Scientist: A tyrosine on one loop of the target has several binder side chains gathered around it. The target is an oxidoreductase FAD/NAD(P)-binding protein from Leptospirillum, and the binder is a 65-residue minibinder.

Target: MSEIIPFEENVRLFKFDTGGVDFPFHQGQFISLAGSDGKSSYFAIASPPSLKGSFEILVKRGNSTTDYLFSRSVGDRISISGPQGKGFALDPYVGKNLLFVGVGTAIAPLRSTLLTALERRNDFNRISFLFGTLTPNHIWFGDEMDEWHQKGAEVHITVTYPDETWDRHSGFVQDILRQSKDPLHETVVYLCGMKEMVEETTKVLKERSIPEEMILLNF

Starting binder: QIIRPEDLREFLKAIRYYSGFDMSEEQEEELLRILEKRFRENGELTAEEIEEIAIDFFNKHDLPI

Computed backbone of the complex, before any changes:
Amino acid sequence: MSEIIPFEENVRLFKFDTGGVDFPFHQGQFISLAGSDGKSSYFAIASPPSLKGSFEILVKRGNSTTDYLFSRSVGDRISISGPQGKGFALDPYVGKNLLFVGVGTAIAPLRSTLLTALERRNDFNRISFLFGTLTPNHIWFGDEMDEWHQKGAEVHITVTYPDETWDRHSGFVQDILRQSKDPLHETVVYLCGMKEMVEETTKVLKERSIPEEMILLNF
Amino acid sequence: QIIRPEDLREFLKAIRYYSGFDMSEEQEEELLRILEKRFRENGELTAEEIEEIAIDFFNKHDLPI
Repeated sequence: MSEIIPFEENVRLFKFDTGGVDFPFHQGQFISLAGSDGKSSYFAIASPPSLKGSFEILVKRGNSTTDYLFSRSVGDRISISGPQGKGFALDPYVGKNLLFVGVGTAIAPLRSTLLTALERRNDFNRISFLFGTLTPNHIWFGDEMDEWHQKGAEVHITVTYPDETWDRHSGFVQDILRQSKDPLHETVVYLCGMKEMVEETTKVLKERSIPEEMILLNF
Repeated sequence: QIIRPEDLREFLKAIRYYSGFDMSEEQEEELLRILEKRFRENGELTAEEIEEIAIDFFNKHDLPI
């Protein structure tokens, strides 16, 4: 564990140094990590595959494995395995519009994929990123999102429970997609979130005429 | 931000969307009962208090990611 970046009390970005060992992965893949009790949990890799000698995971505290991670310090060794999962393919979609839709910690595999796509920015037409979270205080990677914009991504944030400081989108990601008039022709969607979110968002995307084969999941 | 009792179920949907922890329908109803009890005891609940109660609930049940 080489770096710990706190976003809020219960959400941290953890960076792991691989110690010069090759750890090849594809964007959107997972690692498996064991806690002190030997129970394993899956974490999507938040960093792009091009990040040499290290990778990052985004962790929200709330179970024994995540509590174990939060108790660790920089320099601690953590047992991991992987990568696992099919990831998010980009090569078949050269020339397409890309739409990333995610909520909460599901931003992690989408960030991995977005950063990889931005390294090849000219291979893709329009790139849009829609992130949903609970409140304005739950926006992770906020400063980094300005860099995504400078590199050619359209970034949209929606919060379900805005406060007086918030002047952007409000509601769930599926509400934003239902209201949007942006064209979705020739668009592939990278979708990540919990089951109910994925089901509801997929319904809206199909109502907007996106074929099911163009709605990608990383598991 | 104060969450009224009639809005608790909808707020829990948002918590489920953003938490990343898998919670069964039965566990959601259990958490709702805990929140309703806390509201009766305190007279009001903030979004922050509900999030803290939810995290404690996830830990108590060691819910999977």

Colleague: That is target Y161, near a largely hydrophobic patch including V103, L134 and F172, where binder helix 1 rests. Binder helix 3 meets the target's K60 to N63 loop. All structures and outcomes here are computed, with no experiment behind them.

Scientist: Each trial is compared with the parent, the best design so far. Take I3L+I55V+N59Q. Binder loop residue I3 touches target Y161; on helix 3, I55 touches target N10, and N59 hydrogen-bonds to the target backbone at G62 and N63. Which way does affinity shift?

Colleague: Downward, by prediction. L3 keeps its contact, but V55 and Q59 disengage, and binder F21 loses most of its hold on the target's G62 loop. Loosening there may explain the drop.

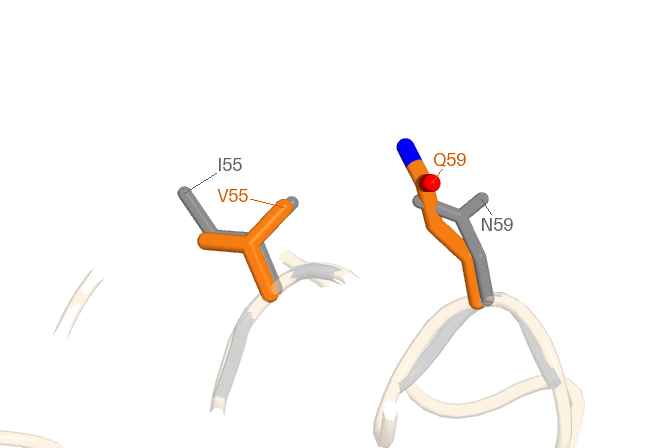
N59Q and I55V, with the old binder laid onto the new pose; close-ups show old side chains gray, new ones orange and any target residues blue. Only one of the repeated predictions is pictured each time, with dashes for its possible hydrogen bonds; the text follows the consensus of the predictions, so the two can differ.

Scientist: F58S replaces a helix 3 ring lying against target G62. Does binding move in either direction?

Colleague: No real change is predicted, so the parent stays. Serine still touches G62 and hydrogen-bonds to its backbone, but binder A14 and Y17 lose some contacts, perhaps offsetting that.

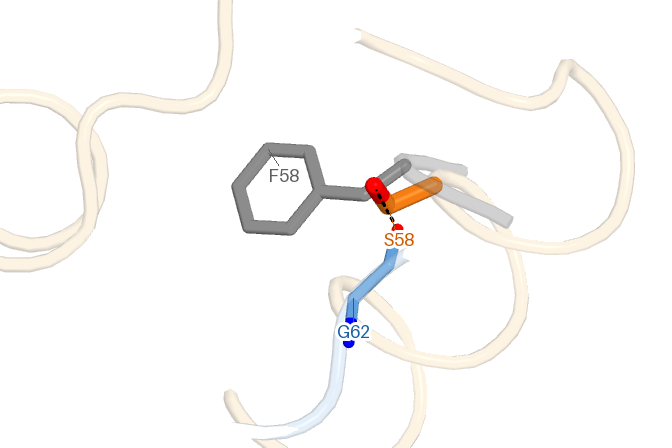
F58S beside target G62.

Scientist: On helix 1, Y18 sits in the hydrophobic patch and hydrogen-bonds to target T160 and the T133 backbone. Is Y18F an upgrade or a downgrade?

Colleague: A predicted downgrade. The ring stays seated, so the likely cost is the missing hydroxyl and its hydrogen bonds.

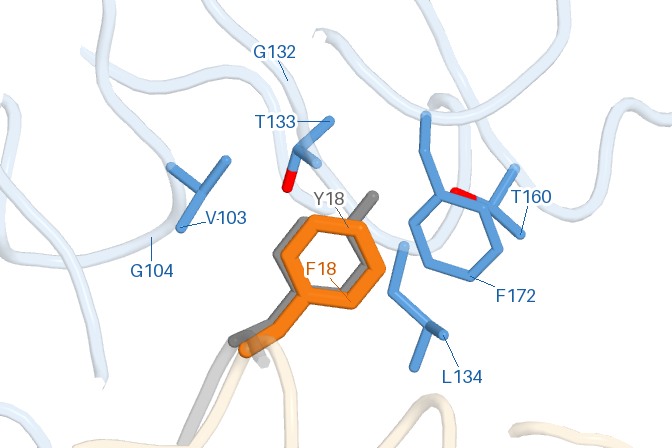
Y18F among target V103, T133, L134, T160 and F172.

Scientist: R4P+Y18F+F58M pairs that mutation with changes at R4, a loop residue with no lasting target contact, and F58, beside target G62. Tighter or looser?

Colleague: Much looser, as modelled. The hydroxyl's bonds disappear again, M58 only grazes G62, and binder R16 loses its salt bridge to target E196. The added mutations seem to deepen the loss, though their shares are unclear.

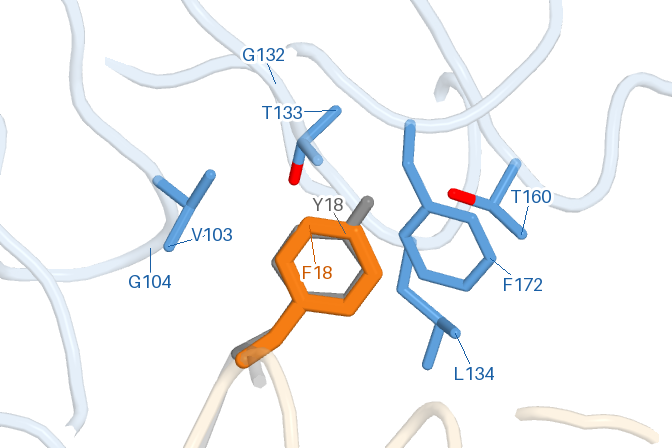
Y18F with target G132, T133, L134 and T160.

Scientist: Y18S+F21T+D62N alters Y18 in the patch, loop residue F21 against target K60 to N63, and loop residue D62, which pairs with target K39 and S64. Where does affinity go?

Colleague: Sharply downward in the prediction. No reliable pose emerges, so new contacts cannot be read. Removing two aromatic rings and a charge plausibly strips away too much support.

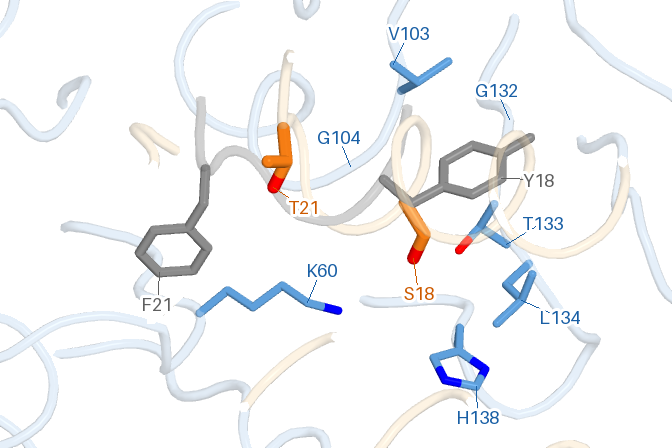
Y18S and F21T with target K60, V103, L134 and H138.

Scientist: In F11Y+F58M+N59D, helix 1's F11 starts against target L134 and Y161, and F58 and N59 against target G62. Any change in binding?

Colleague: It is expected to deteriorate. Y11 keeps only Y161, while M58 and D59 lose steady contact. Binder F21 slips as it did in the trial containing N59Q, suggesting that position 59 helps secure this region.

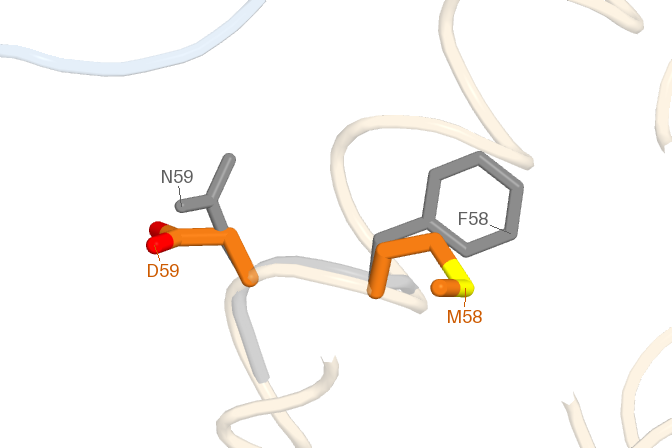
N59D and F58M, with the old binder laid onto the new pose.

Scientist: Y18F+N59L+I65N changes Y18 in the patch, N59 on the target's G62 loop, and the terminal I65, which rests on target S41 and F43. Upgrade or downgrade?

Colleague: A predicted upgrade, and this becomes the parent. L59 keeps the backbone hydrogen bond to target G62 and lies against N63 and D67 too. N65 hydrogen-bonds to target S41, N63 and the Y42 backbone, apparently suiting that polar edge. Since Y18F alone hurt, the gain probably comes from one or both of its companions.

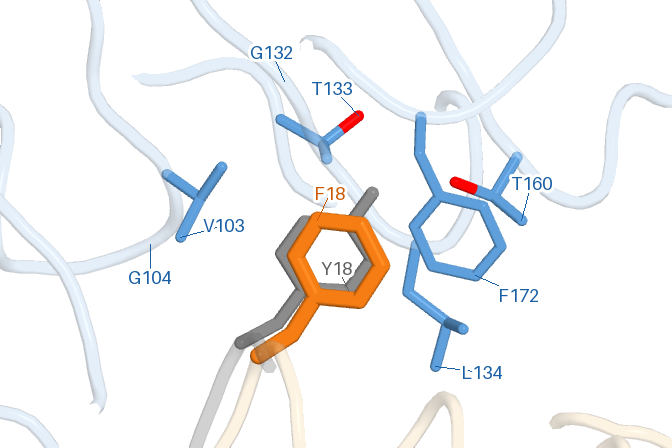
Y18F surrounded by target V103, L134, T160 and F172.

Scientist: Consider E10Q+L59F+L63I. Helix 1's E10 grazes target Y161, L59 covers target G62, N63 and D67, and loop residue L63 bonds through its backbone to target N63. Tighter or looser?

Colleague: Far looser, by prediction. Yet Q10 stays peripheral, F59 adds target R61, and I63 keeps the backbone bond. Binder E51 loses target L134, but the contacts don't explain so large a drop.

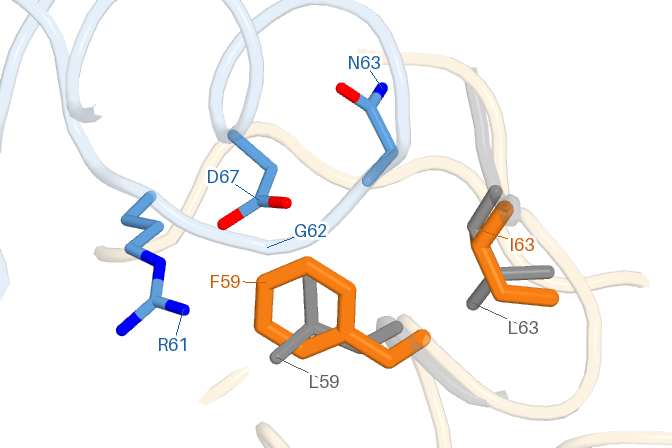
L59F and L63I beside target R61, G62, N63 and D67.

Scientist: In Q1R+I15E+F21L, the terminal Q1 starts on target Y161, helix 1's I15 brushes target L134, and F21 spans target K60 to N63. Which way does affinity move?

Colleague: Predicted affinity falls steeply. R1 hydrogen-bonds to the target's P162 backbone and E15 forms a salt bridge with target K60, but L21 scarcely reaches G62. The new polar contacts may not repay losing the ring's broad coverage.

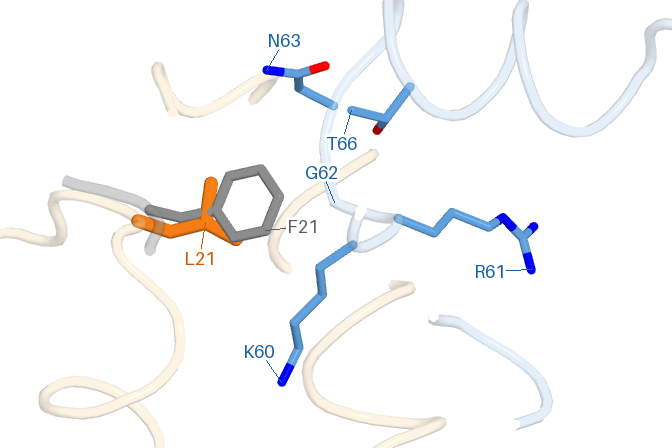
F21L with target K60 to N63 and T66.

Scientist: Helix 1's Y17 contacts target V103, F172, E196 and M197 and hydrogen-bonds to Q174. What does Y17M do to binding?

Colleague: Modelled binding deteriorates. Methionine retains F172, E196 and M197 but loses V103 and Q174, probably because it lacks the ring's breadth and the hydroxyl.

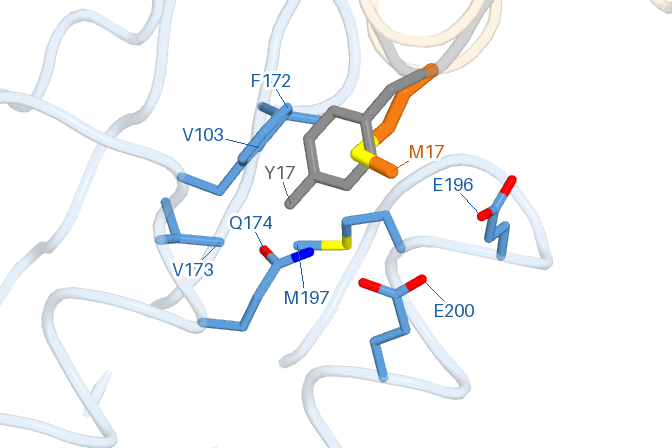
Y17M among target V103, F172, Q174, E196 and M197.

Scientist: And Y17Q, replacing that same tyrosine with a polar side chain: upgrade or downgrade?

Colleague: A computed downgrade. Glutamine keeps only target F172 and M197, with no bond to Q174. Polarity alone seems no substitute for a ring that positions a hydroxyl.

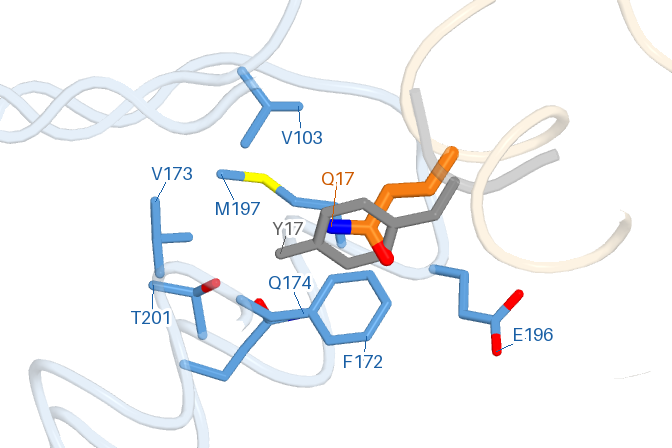
Y17Q among target V103, F172, Q174 and M197.

Scientist: Q1I+Y17M+F21L changes the residues on target Y161, Q174 and the G62 loop, respectively. Tighter or looser?

Colleague: Much looser is the prediction. I1 adds target T135 and D163, but M17 loses target V103 and Q174, and L21 touches only G62. Both trials containing F21L fare very poorly, which casts suspicion on it without isolating it.

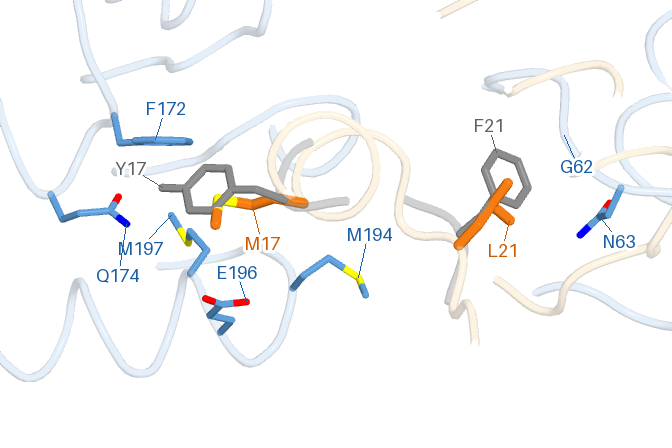
Y17M and F21L with target G62, N63, F172, Q174 and M197.

Scientist: For I3K+F11Q+L59I, I3 and F11 begin against target Y161, F11 also against L134, and L59 on the target's G62 loop. How does affinity shift?

Colleague: Strongly downward, as computed. K3 disengages, Q11 hydrogen-bonds to Y161 but leaves L134, and I59 touches only G62, without the backbone bond. Lost hydrophobic cover and isoleucine's branching near the backbone could both contribute.

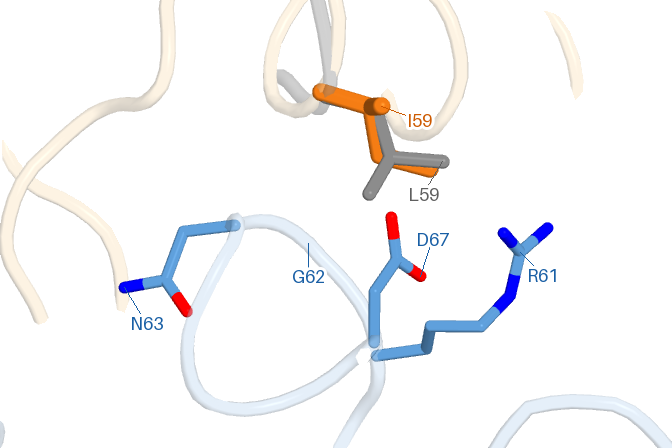
L59I beside target R61, G62, N63 and D67.

Scientist: What about F58S on the current parent, where F58 still lies against target G62? Any change in binding?

Colleague: Predicted binding improves, making this the parent. S58 again hydrogen-bonds to the G62 backbone, and binder F21 now reaches target T66. The same mutation was neutral earlier, so its value appears to depend on context, perhaps the neighbouring L59.

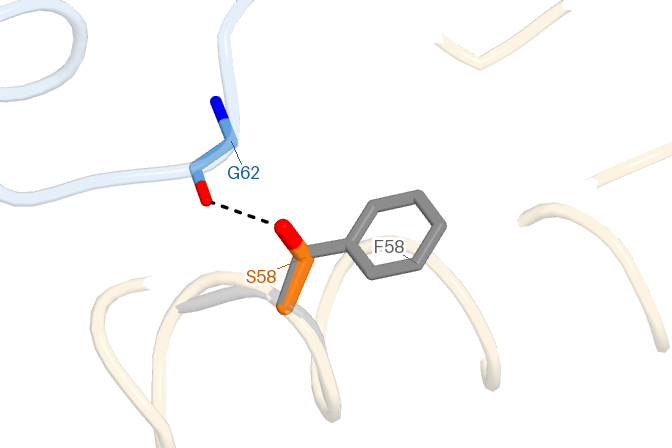
F58S next to target G62.

Scientist: In Q1M+N42E+I55T, Q1 now only brushes target Y161 and P162, helix 2's N42 has no lasting target contact, and I55 touches target N10. Upgrade or downgrade?

Colleague: An upgrade in the prediction, and all three are kept. M1 settles against Y161, E42 stays out of the interface, and T55 just skims target N10 and R61. Methionine against an aromatic ring is a plausible gain, but no variant isolates it.

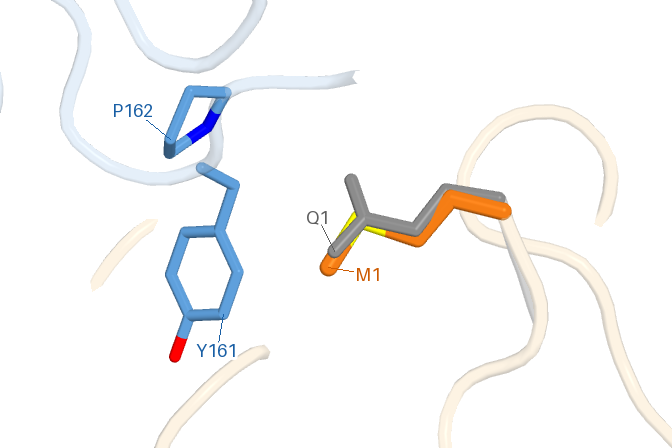
Q1M beside target Y161 and P162.

Scientist: Which design is best overall?

Colleague: That one, carrying Q1M+Y18F+N42E+I55T+F58S+N59L+I65N. It is predicted to be far better than the start, with a confidently modelled interface.

Final binder: MIIRPEDLREFLKAIRYFSGFDMSEEQEEELLRILEKRFREEGELTAEEIEEIATDFSLKHDLPN

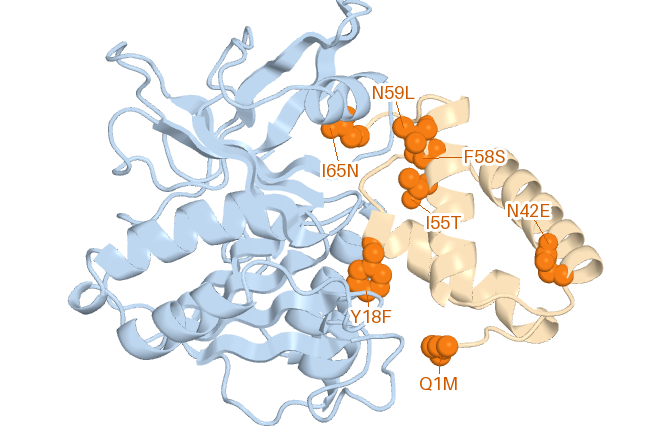
The whole final complex, with the target pale blue, the binder pale orange and side chains that differ from the start as orange spheres.

Scientist: So what does this target want from a binder?

Colleague: The predictions favor aromatic side chains along helix 1: F11 on target L134 and Y161, Y17 on target F172 and M197 with a bond to Q174, and a ring at 18 in the hydrophobic patch. Tyrosine beats phenylalanine at 18 in the only direct comparison, although the best design carries phenylalanine.

At the target's G62 loop, they favor binder F21 for coverage, leucine at 59 with its backbone bond intact and, in that setting, a small hydrogen-bonding serine at 58. At the edges, the best design has D62 paired with target K39, N65 bonding to target S41 and N63, and M1 on target Y161, though L59, N65 and M1 are supported only in combinations.

They argue against giving up the ring at 17 and, on evidence from combined mutations, those at 11, 18 and 21. Variants with glutamine, aspartate, phenylalanine or isoleucine at 59 also fall behind. New contacts elsewhere do not rescue any variant that loses one of those four rings.